# Mutations at a minibinder's interface with an archaeal CBS domain protein

## The starting design

The starting design was a 94-residue, four-helix minibinder set against a CBS domain-containing protein from a Nitrososphaerota archaeon. All structures and binding effects described here were computed, and none was measured in an experiment.

Target: MIFVRDIMTRRVKTIGPERTLREAARAMTKSKIGSIVVVEGKPVGIVTEGDVLRAVGRGLDPNKTRVGALMSRKLVTITPDEKLENAAKLMAEAHVKKLPVMEGGKLIGIVTQTDIVDSSFDLVTSLKEMVRARYRPPDFQP

Starting design: SEEDEENKIEIEKALKAFVEVLVEEGLIDPDDRKELVREFKELFKEYGITDPEDAEEFIVLALFVLSQINDLDPAEVFDKFFRILEGLEDEDNQ

Folding the sequences together gives this model.
Amino acid sequence: MIFVRDIMTRRVKTIGPERTLREAARAMTKSKIGSIVVVEGKPVGIVTEGDVLRAVGRGLDPNKTRVGALMSRKLVTITPDEKLENAAKLMAEAHVKKLPVMEGGKLIGIVTQTDIVDSSFDLVTSLKEMVRARYRPPDFQP
Amino acid sequence: SEEDEENKIEIEKALKAFVEVLVEEGLIDPDDRKELVREFKELFKEYGITDPEDAEEFIVLALFVLSQINDLDPAEVFDKFFRILEGLEDEDNQ
């Protein structure tokens, strides 16, 4: 069995919803992370590198745009004792790529889609590689 | 034993459902179904996977990884897997 606690990132960075997107981007860069949990007393959302890029692409000023204005408020959480497969199912069902990990009302970590993909379990990698070895693109003609 | 045989049957059903999802998503040639099921069975045996719950865990993780690599919706992929698996279980109960 593989549990969420086995692959989660334990040092979770947080930011307040009144901070700017520029400040969030700086925190992500300094800590080399792709997302930050937004906390206002308790976890209230997540802001990601993608959110920053989309805001810039829409012409929003990162120095004036608040984290709380663009963060995902769809905060779906999981416990550290949960099986990793259930984290994958929850990410799929809820259409989220990140799950804050909660234990006893406390934010203790974050598990991500990338963590699951990058966690090279030998059997999963072998299954994947056997599938890819047999893939033939549609309309392939030598 | 009887429990060991039941476990082997349940693992094979899960692998058949896994392979059928791969066919439906265009990730493998339908003609490879039987051989791939056999190869996955041998792989699980090599890794000592004898519990159907553990087998399902690895299949779900593999489907999740394959979905990301192939830009598929994992919710739809999981739906297919469990529907196909449930259908195979119902056939054995008739």
């Amino acid at each position: 069995m593989i549990f969420v606690r086995d692959i989660m990132t334990r040092r979770v960075k947080t930011i307040g919803p009144e901070r700017t997107l520029r400040e969030a981007a700086r925190a992500m860069t300094k800590s080399k992370i792709g997302s930050i949990v937004v906390v206002e007393g308790k976890p209230v959302g997540i802001v990601t590198e993608g959110d920053v890029l989309r805001a810039v692409g829409r012409g929003l000023d990162p120095n004036k745009t608040r984290v709380g204005a663009l963060m995902s408020r769809k905060l779906v959480t999981i416990t550290p004792d949960e099986k990793l497969e259930n984290a994958a199912k929850l990410m799929a069902e809820a259409h989220v790529k990140k799950l804050p990990v909660m234990e006893g009302g406390k934010l203790i970590g974050i598990v991500t889609q990338t963590d699951i993909v990058d966690s090279s379990f030998d059997l999963v990698t072998s299954l994947k590689e056997m599938v890819r070895a047999r893939y033939r693109p549609p309309d392939f003609q030598p | 034993s009887e429990e060991d045989e039941e476990n082997k049957i349940e693992i094979e059903k899960a692998l058949k459902a896994f392979v059928e999802v791969l066919v439906e998503e265009g990730l493998i040639d339908p003609d490879d179904r039987k051989e791939l099921v056999r190869e996955f069975k041998e792989l699980f045996k090599e890794y000592g996977i004898t519990d159907p719950e553990d087998a399902e865990e690895f299949i779900v993780l593999a489907l999740f990884v394959l979905s990301q690599i192939n830009d598929l919706d994992p919710a739809e992929v999981f739906d297919k897997f469990f529907r196909i698996l449930e259908g195979l279980e119902d056939e054995d109960n008739q």

Binder helix 2 lay along the target's D122 to R134 stretch, with hydrophobic side chains against L123, L127 and M130 and acids around R134. Helix 3 crossed the middle of the site, reaching target I2, E85, Q113 and K128, while helix 4 covered target K89 and A92. Each design was built by mutating the incumbent, the best binder so far, and was compared with it.

## Contacts from target D122 to R132

The first design combined L43N and F82T. L43 had rested against target L123, S126 and L127, and F82 against target K89. The predicted effect was negative. N43 only grazed target M130 and T82 found no lasting partner, so lost hydrophobic cover was a likely cause.

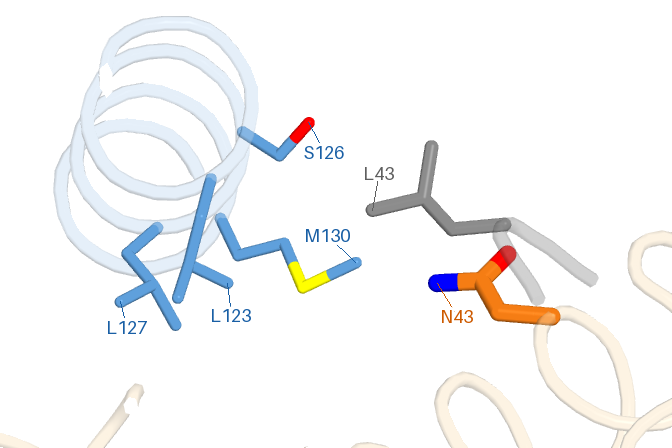
L43N near target L123, S126, L127 and M130, with the old side chain gray, the new one orange and target residues blue. These views use one predicted model apiece and draw its polar contacts as dashes; only those that persist from model to model count as bonds in the text.

Y47H, Q68N and F78E altered residues that had touched, respectively, target D122 and L123, Q113 and V117, and K89 and A92. Computed binding went down. N68 kept its partners, but H47 lost D122 and E78 lost A92, suggesting that the aromatic rings had supplied useful packing.

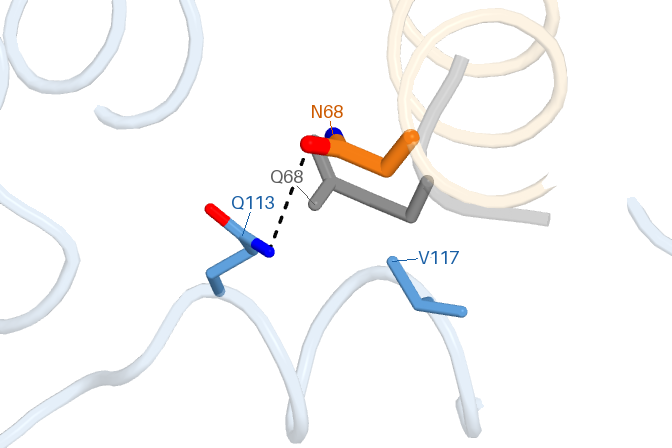
Q68N beside target Q113 and V117.

I69E and F82E put acids where hydrophobic residues had met target K128 and K89. The pair was expected to help and became the incumbent. E69 formed salt bridges with target K128 and R132, whereas E82 only brushed K89. Charge pairing probably contributed, although neither mutation was tested alone.

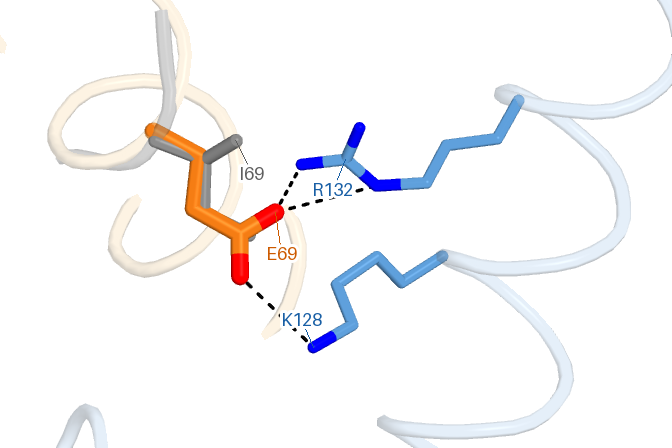
I69E with target K128 and R132.

Next came L27K, A62H and Q68N. L27 had skimmed target V131, R134 and Y135, A62 had touched target L127, and Q68 had hydrogen-bonded to target Q113. The set was computed to be unfavorable. N68 kept that bond and H62 reached target K128, but binder L66 lost target K128 and V131, perhaps displaced by the bulkier histidine.

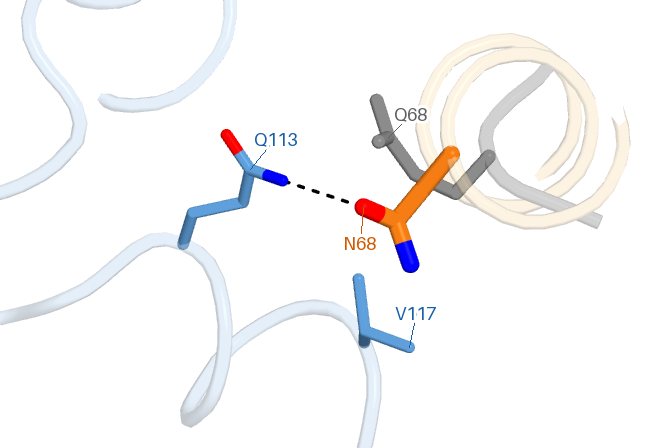
Q68N next to target Q113 and V117.

In the design with I28V, F58I and A62Y, the old residues had contacted target V131, L123 and L127, respectively. It was expected to hurt binding. Y62 spread across target V124, L127 and K128, while V28 loosened, binder L66 again lost its partners and binder E57 lost its hydrogen bond to target I2. Position 62 appeared to have little room for a ring.

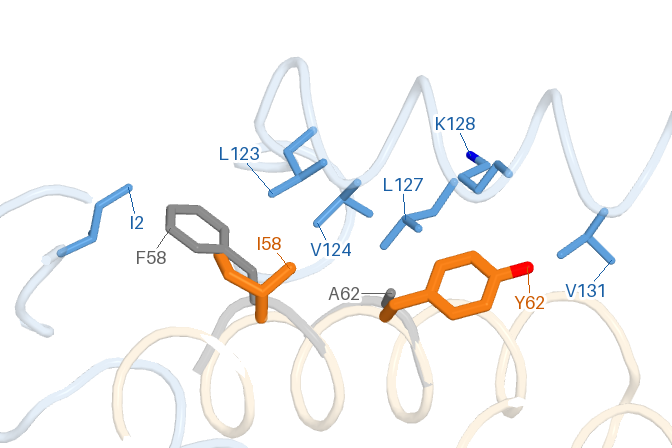
F58I and A62Y among target I2, L123, V124, L127, K128 and V131.

## Helix 3 and the surrounding loops

L22V shortened a residue touching target V131, and L61I reshaped one touching target L84 and E85. Computed binding was essentially unchanged, and the incumbent stayed. Both contacts survived and I61 added target V124, consistent with tolerance for similar aliphatic side chains.

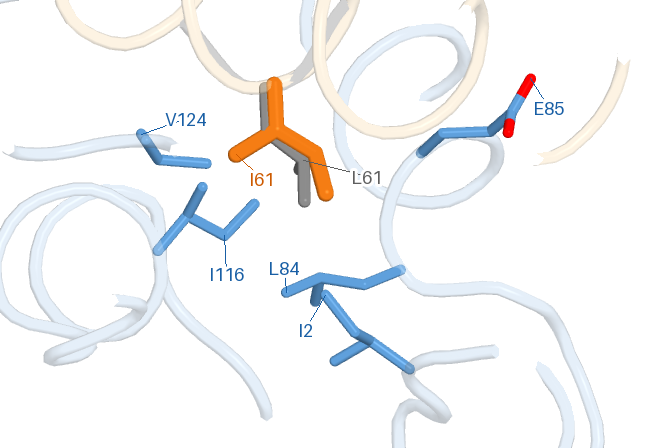
L61I near target I2, L84, E85, I116 and V124.

I49P, E69R and P74L replaced a contact with target L123, the salt bridges to target K128 and R132, and a contact with target A92. The predicted effect was strongly negative. The binder could not be placed reliably, so no new contacts could be read. Repulsion between R69 and the two basic residues was one possible cause.

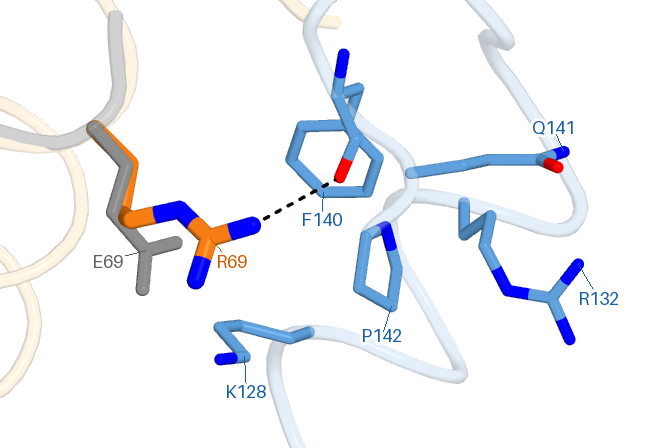
E69R with target K128, R132 and F140 to P142.

Another design carried L27A, E57D and F78L. L27 had lain lightly near target V131, E57 had bonded to the target I2 backbone while close to the like-charged target E85, and F78 had covered target K89 and A92. Computed binding fell. D57 gained a salt bridge to target K83 but lost the backbone bond and stayed near E85, while L78 lost A92. Either loss could have mattered.

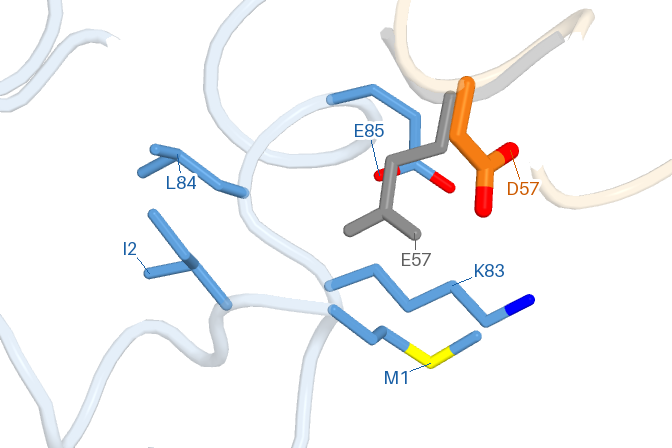
E57D beside target M1, I2 and K83 to E85.

D29P, Y47K and E57Q changed a faint contact with target R134, the ring against target D122 and L123, and the acid beside target E85. Together they were computed to be strongly favorable, giving a new incumbent. P29 lay against target R134 and R136, and K47 formed a salt bridge with D122. Q57 kept the I2 backbone bond and added a hydrogen bond to E85, plausibly turning repulsion into attraction. The individual contributions were not separated.

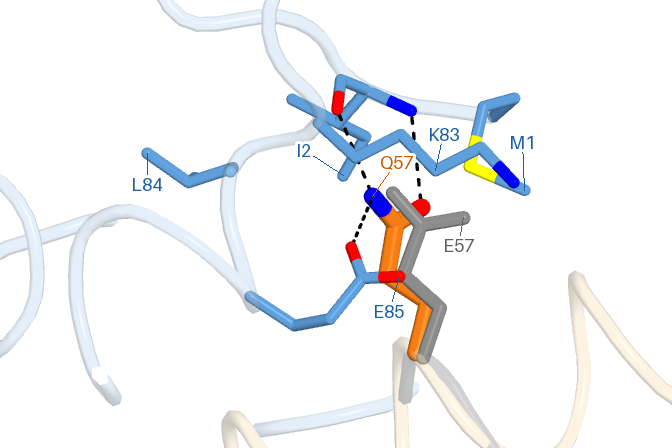
E57Q among target M1, I2 and K83 to E85.

F58L and N70D altered a ring touching target I2 and L123 and a residue with no stable partner. The predicted effect was neutral, and neither was kept. D70 paired with target R132, but L58 lost I2 and binder L43 and F44 shed contacts, so gains and losses may have cancelled.

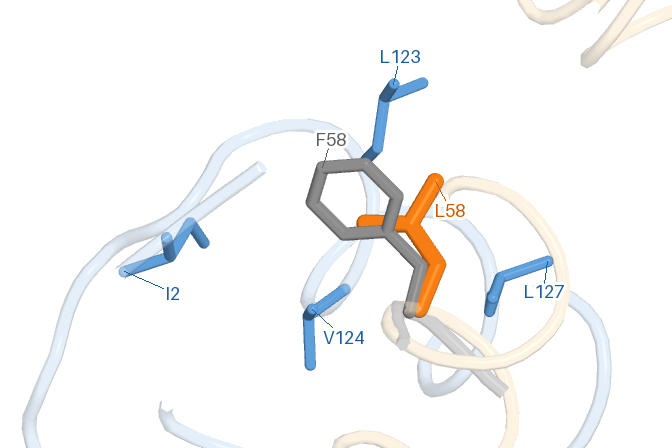
F58L near target I2, L123, V124 and L127.

## The charged rim and the aromatic contacts

D32E lengthened an acid paired with target R134, and V60I enlarged a residue against target E85 and K89. Computed binding held level, leaving the incumbent in place. I60 kept its partners and E32 added a salt bridge to target R136, which may have been too exposed to contribute much.

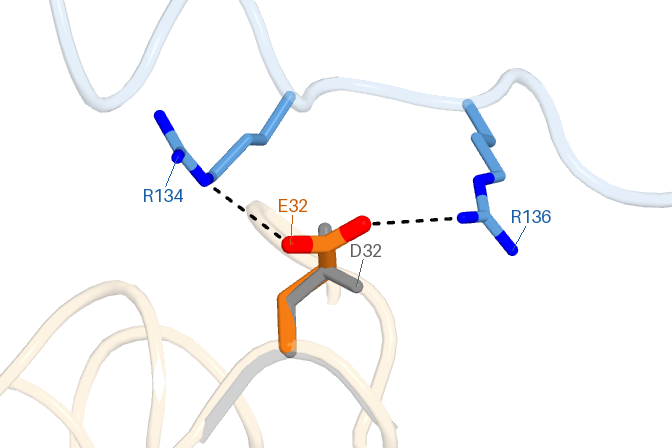
D32E with target R134 and R136.

F58L and N70D were then combined with P74A, at a proline that had touched target A92. No appreciable effect was predicted, and the design was set aside. L58 and D70 behaved as before and A74 scarcely reached A92, suggesting that the proline's contact was dispensable.

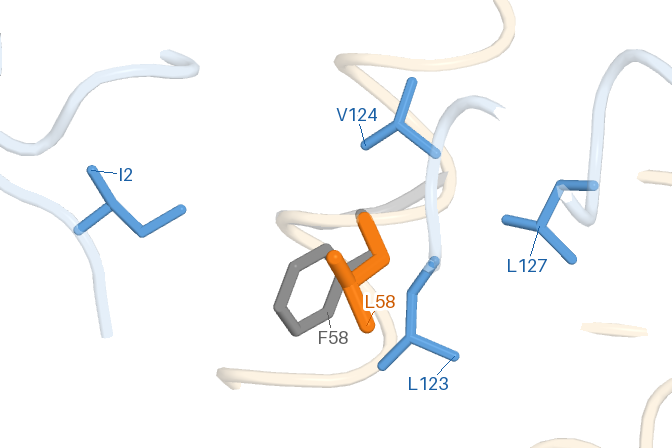
F58L among target I2, L123, V124 and L127.

E53R and Q57K replaced a salt bridge to target K83 and the hydrogen bonds to target I2 and E85. Computed binding dropped sharply. R53 had no stable partner, K57 touched E85 without a salt bridge, and binder D54 and F58 lost target M1 and I2. Repulsion from K83 and detachment from the target's N-terminus were likely explanations.

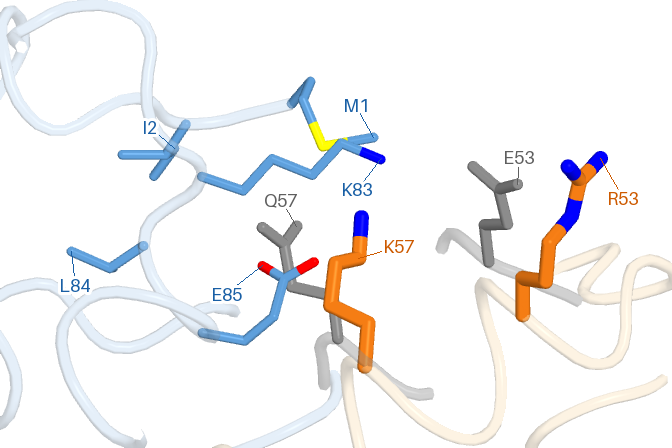
Q57K and E53R near target M1, I2 and K83 to E85.

F40Q, I49V and V60I affected contacts with target L127 and M130, L123, and E85 and K89, respectively. The set was computed to be about neutral and was not adopted. Q40 lost M130 and V49 drew back from L123, but binder L43 picked up M130, possibly compensating.

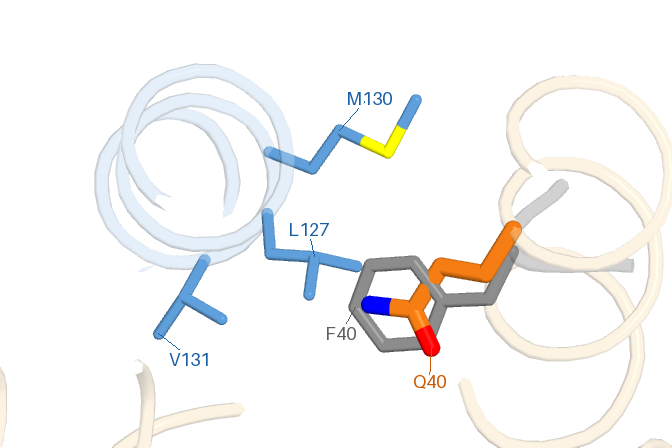
F40Q beside target L127, M130 and V131.

P29Y and F64H replaced the proline against target R134 and R136 and the ring against target A88, Q113 and I116. The pair was expected to hurt considerably. Y29 shifted to target R136 and P137, and binder I28 lost target V131. H64 kept its partners, so contacts alone did not explain the size of the drop, though burying a polar ring may have been costly.

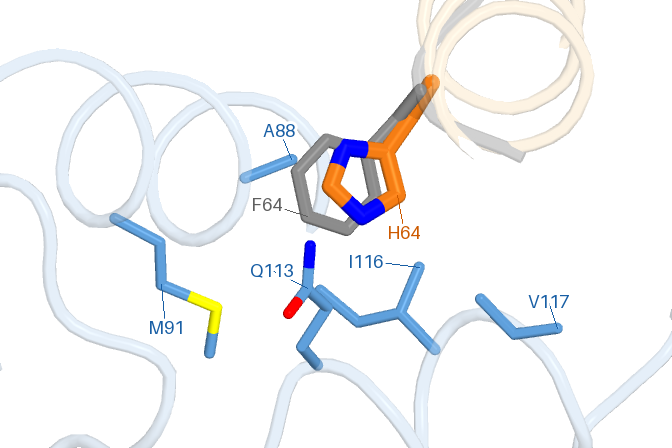
F64H with target A88, M91, Q113, I116 and V117.

E53F, F58Y and F78I changed the acid paired with target K83, the ring on target I2 and L123, and the ring over target A88, K89 and A92. The predicted effect was negative. Y58 held its contacts, but F53 only grazed target M1 and I78 retained K89 alone. The lost salt bridge and reduced cover were both plausible causes.

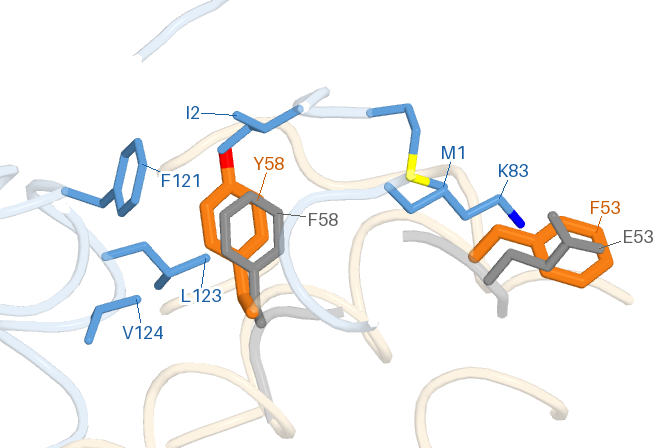
F58Y and E53F near target M1, I2, K83, F121, L123 and V124.

## The whole interface

The best design carried D29P, Y47K, E57Q, I69E and F82E. Its predicted binding was far better than the starting design's, and its interface was modelled with confidence, now including a salt bridge from E82 to target K89.

Final design: SEEDEENKIEIEKALKAFVEVLVEEGLIPPDDRKELVREFKELFKEKGITDPEDAEQFIVLALFVLSQENDLDPAEVFDKFERILEGLEDEDNQ

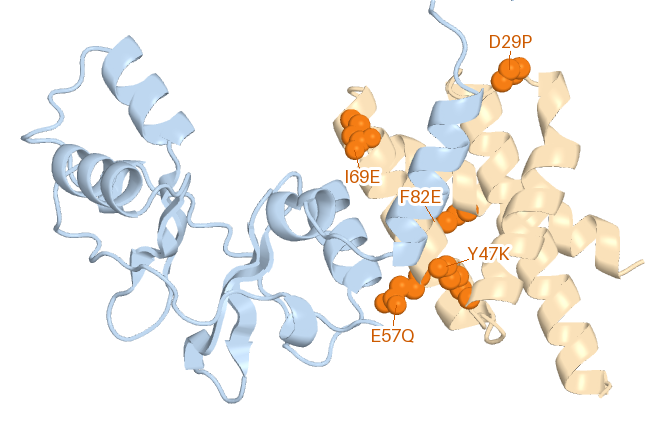
The final complex, with the target pale blue, the binder pale orange and side chains that differ from the start as orange spheres.

The predictions favored a hydrophobic center: binder L43 on target L123 and L127, a small residue at 62, and phenylalanines at 64 and 78 covering target A88, I116 and A92. Binder positions 22, 58, 60 and 61 tolerated some similar hydrophobic residues. At the rim, they favored acids at binder 53, 69 and 82 facing target K83, K128, R132 and K89, a lysine at 47 facing target D122, a neutral glutamine at 57 bonding to target I2 and E85, and a proline at 29 beside the acid-ringed target R134.

Because mutations came in groups, these preferences remained inferences. The predictions argued against rings at binder 62, smaller side chains at 78, polar residues at 43 or 64, and positive charges facing the target's lysines and arginines.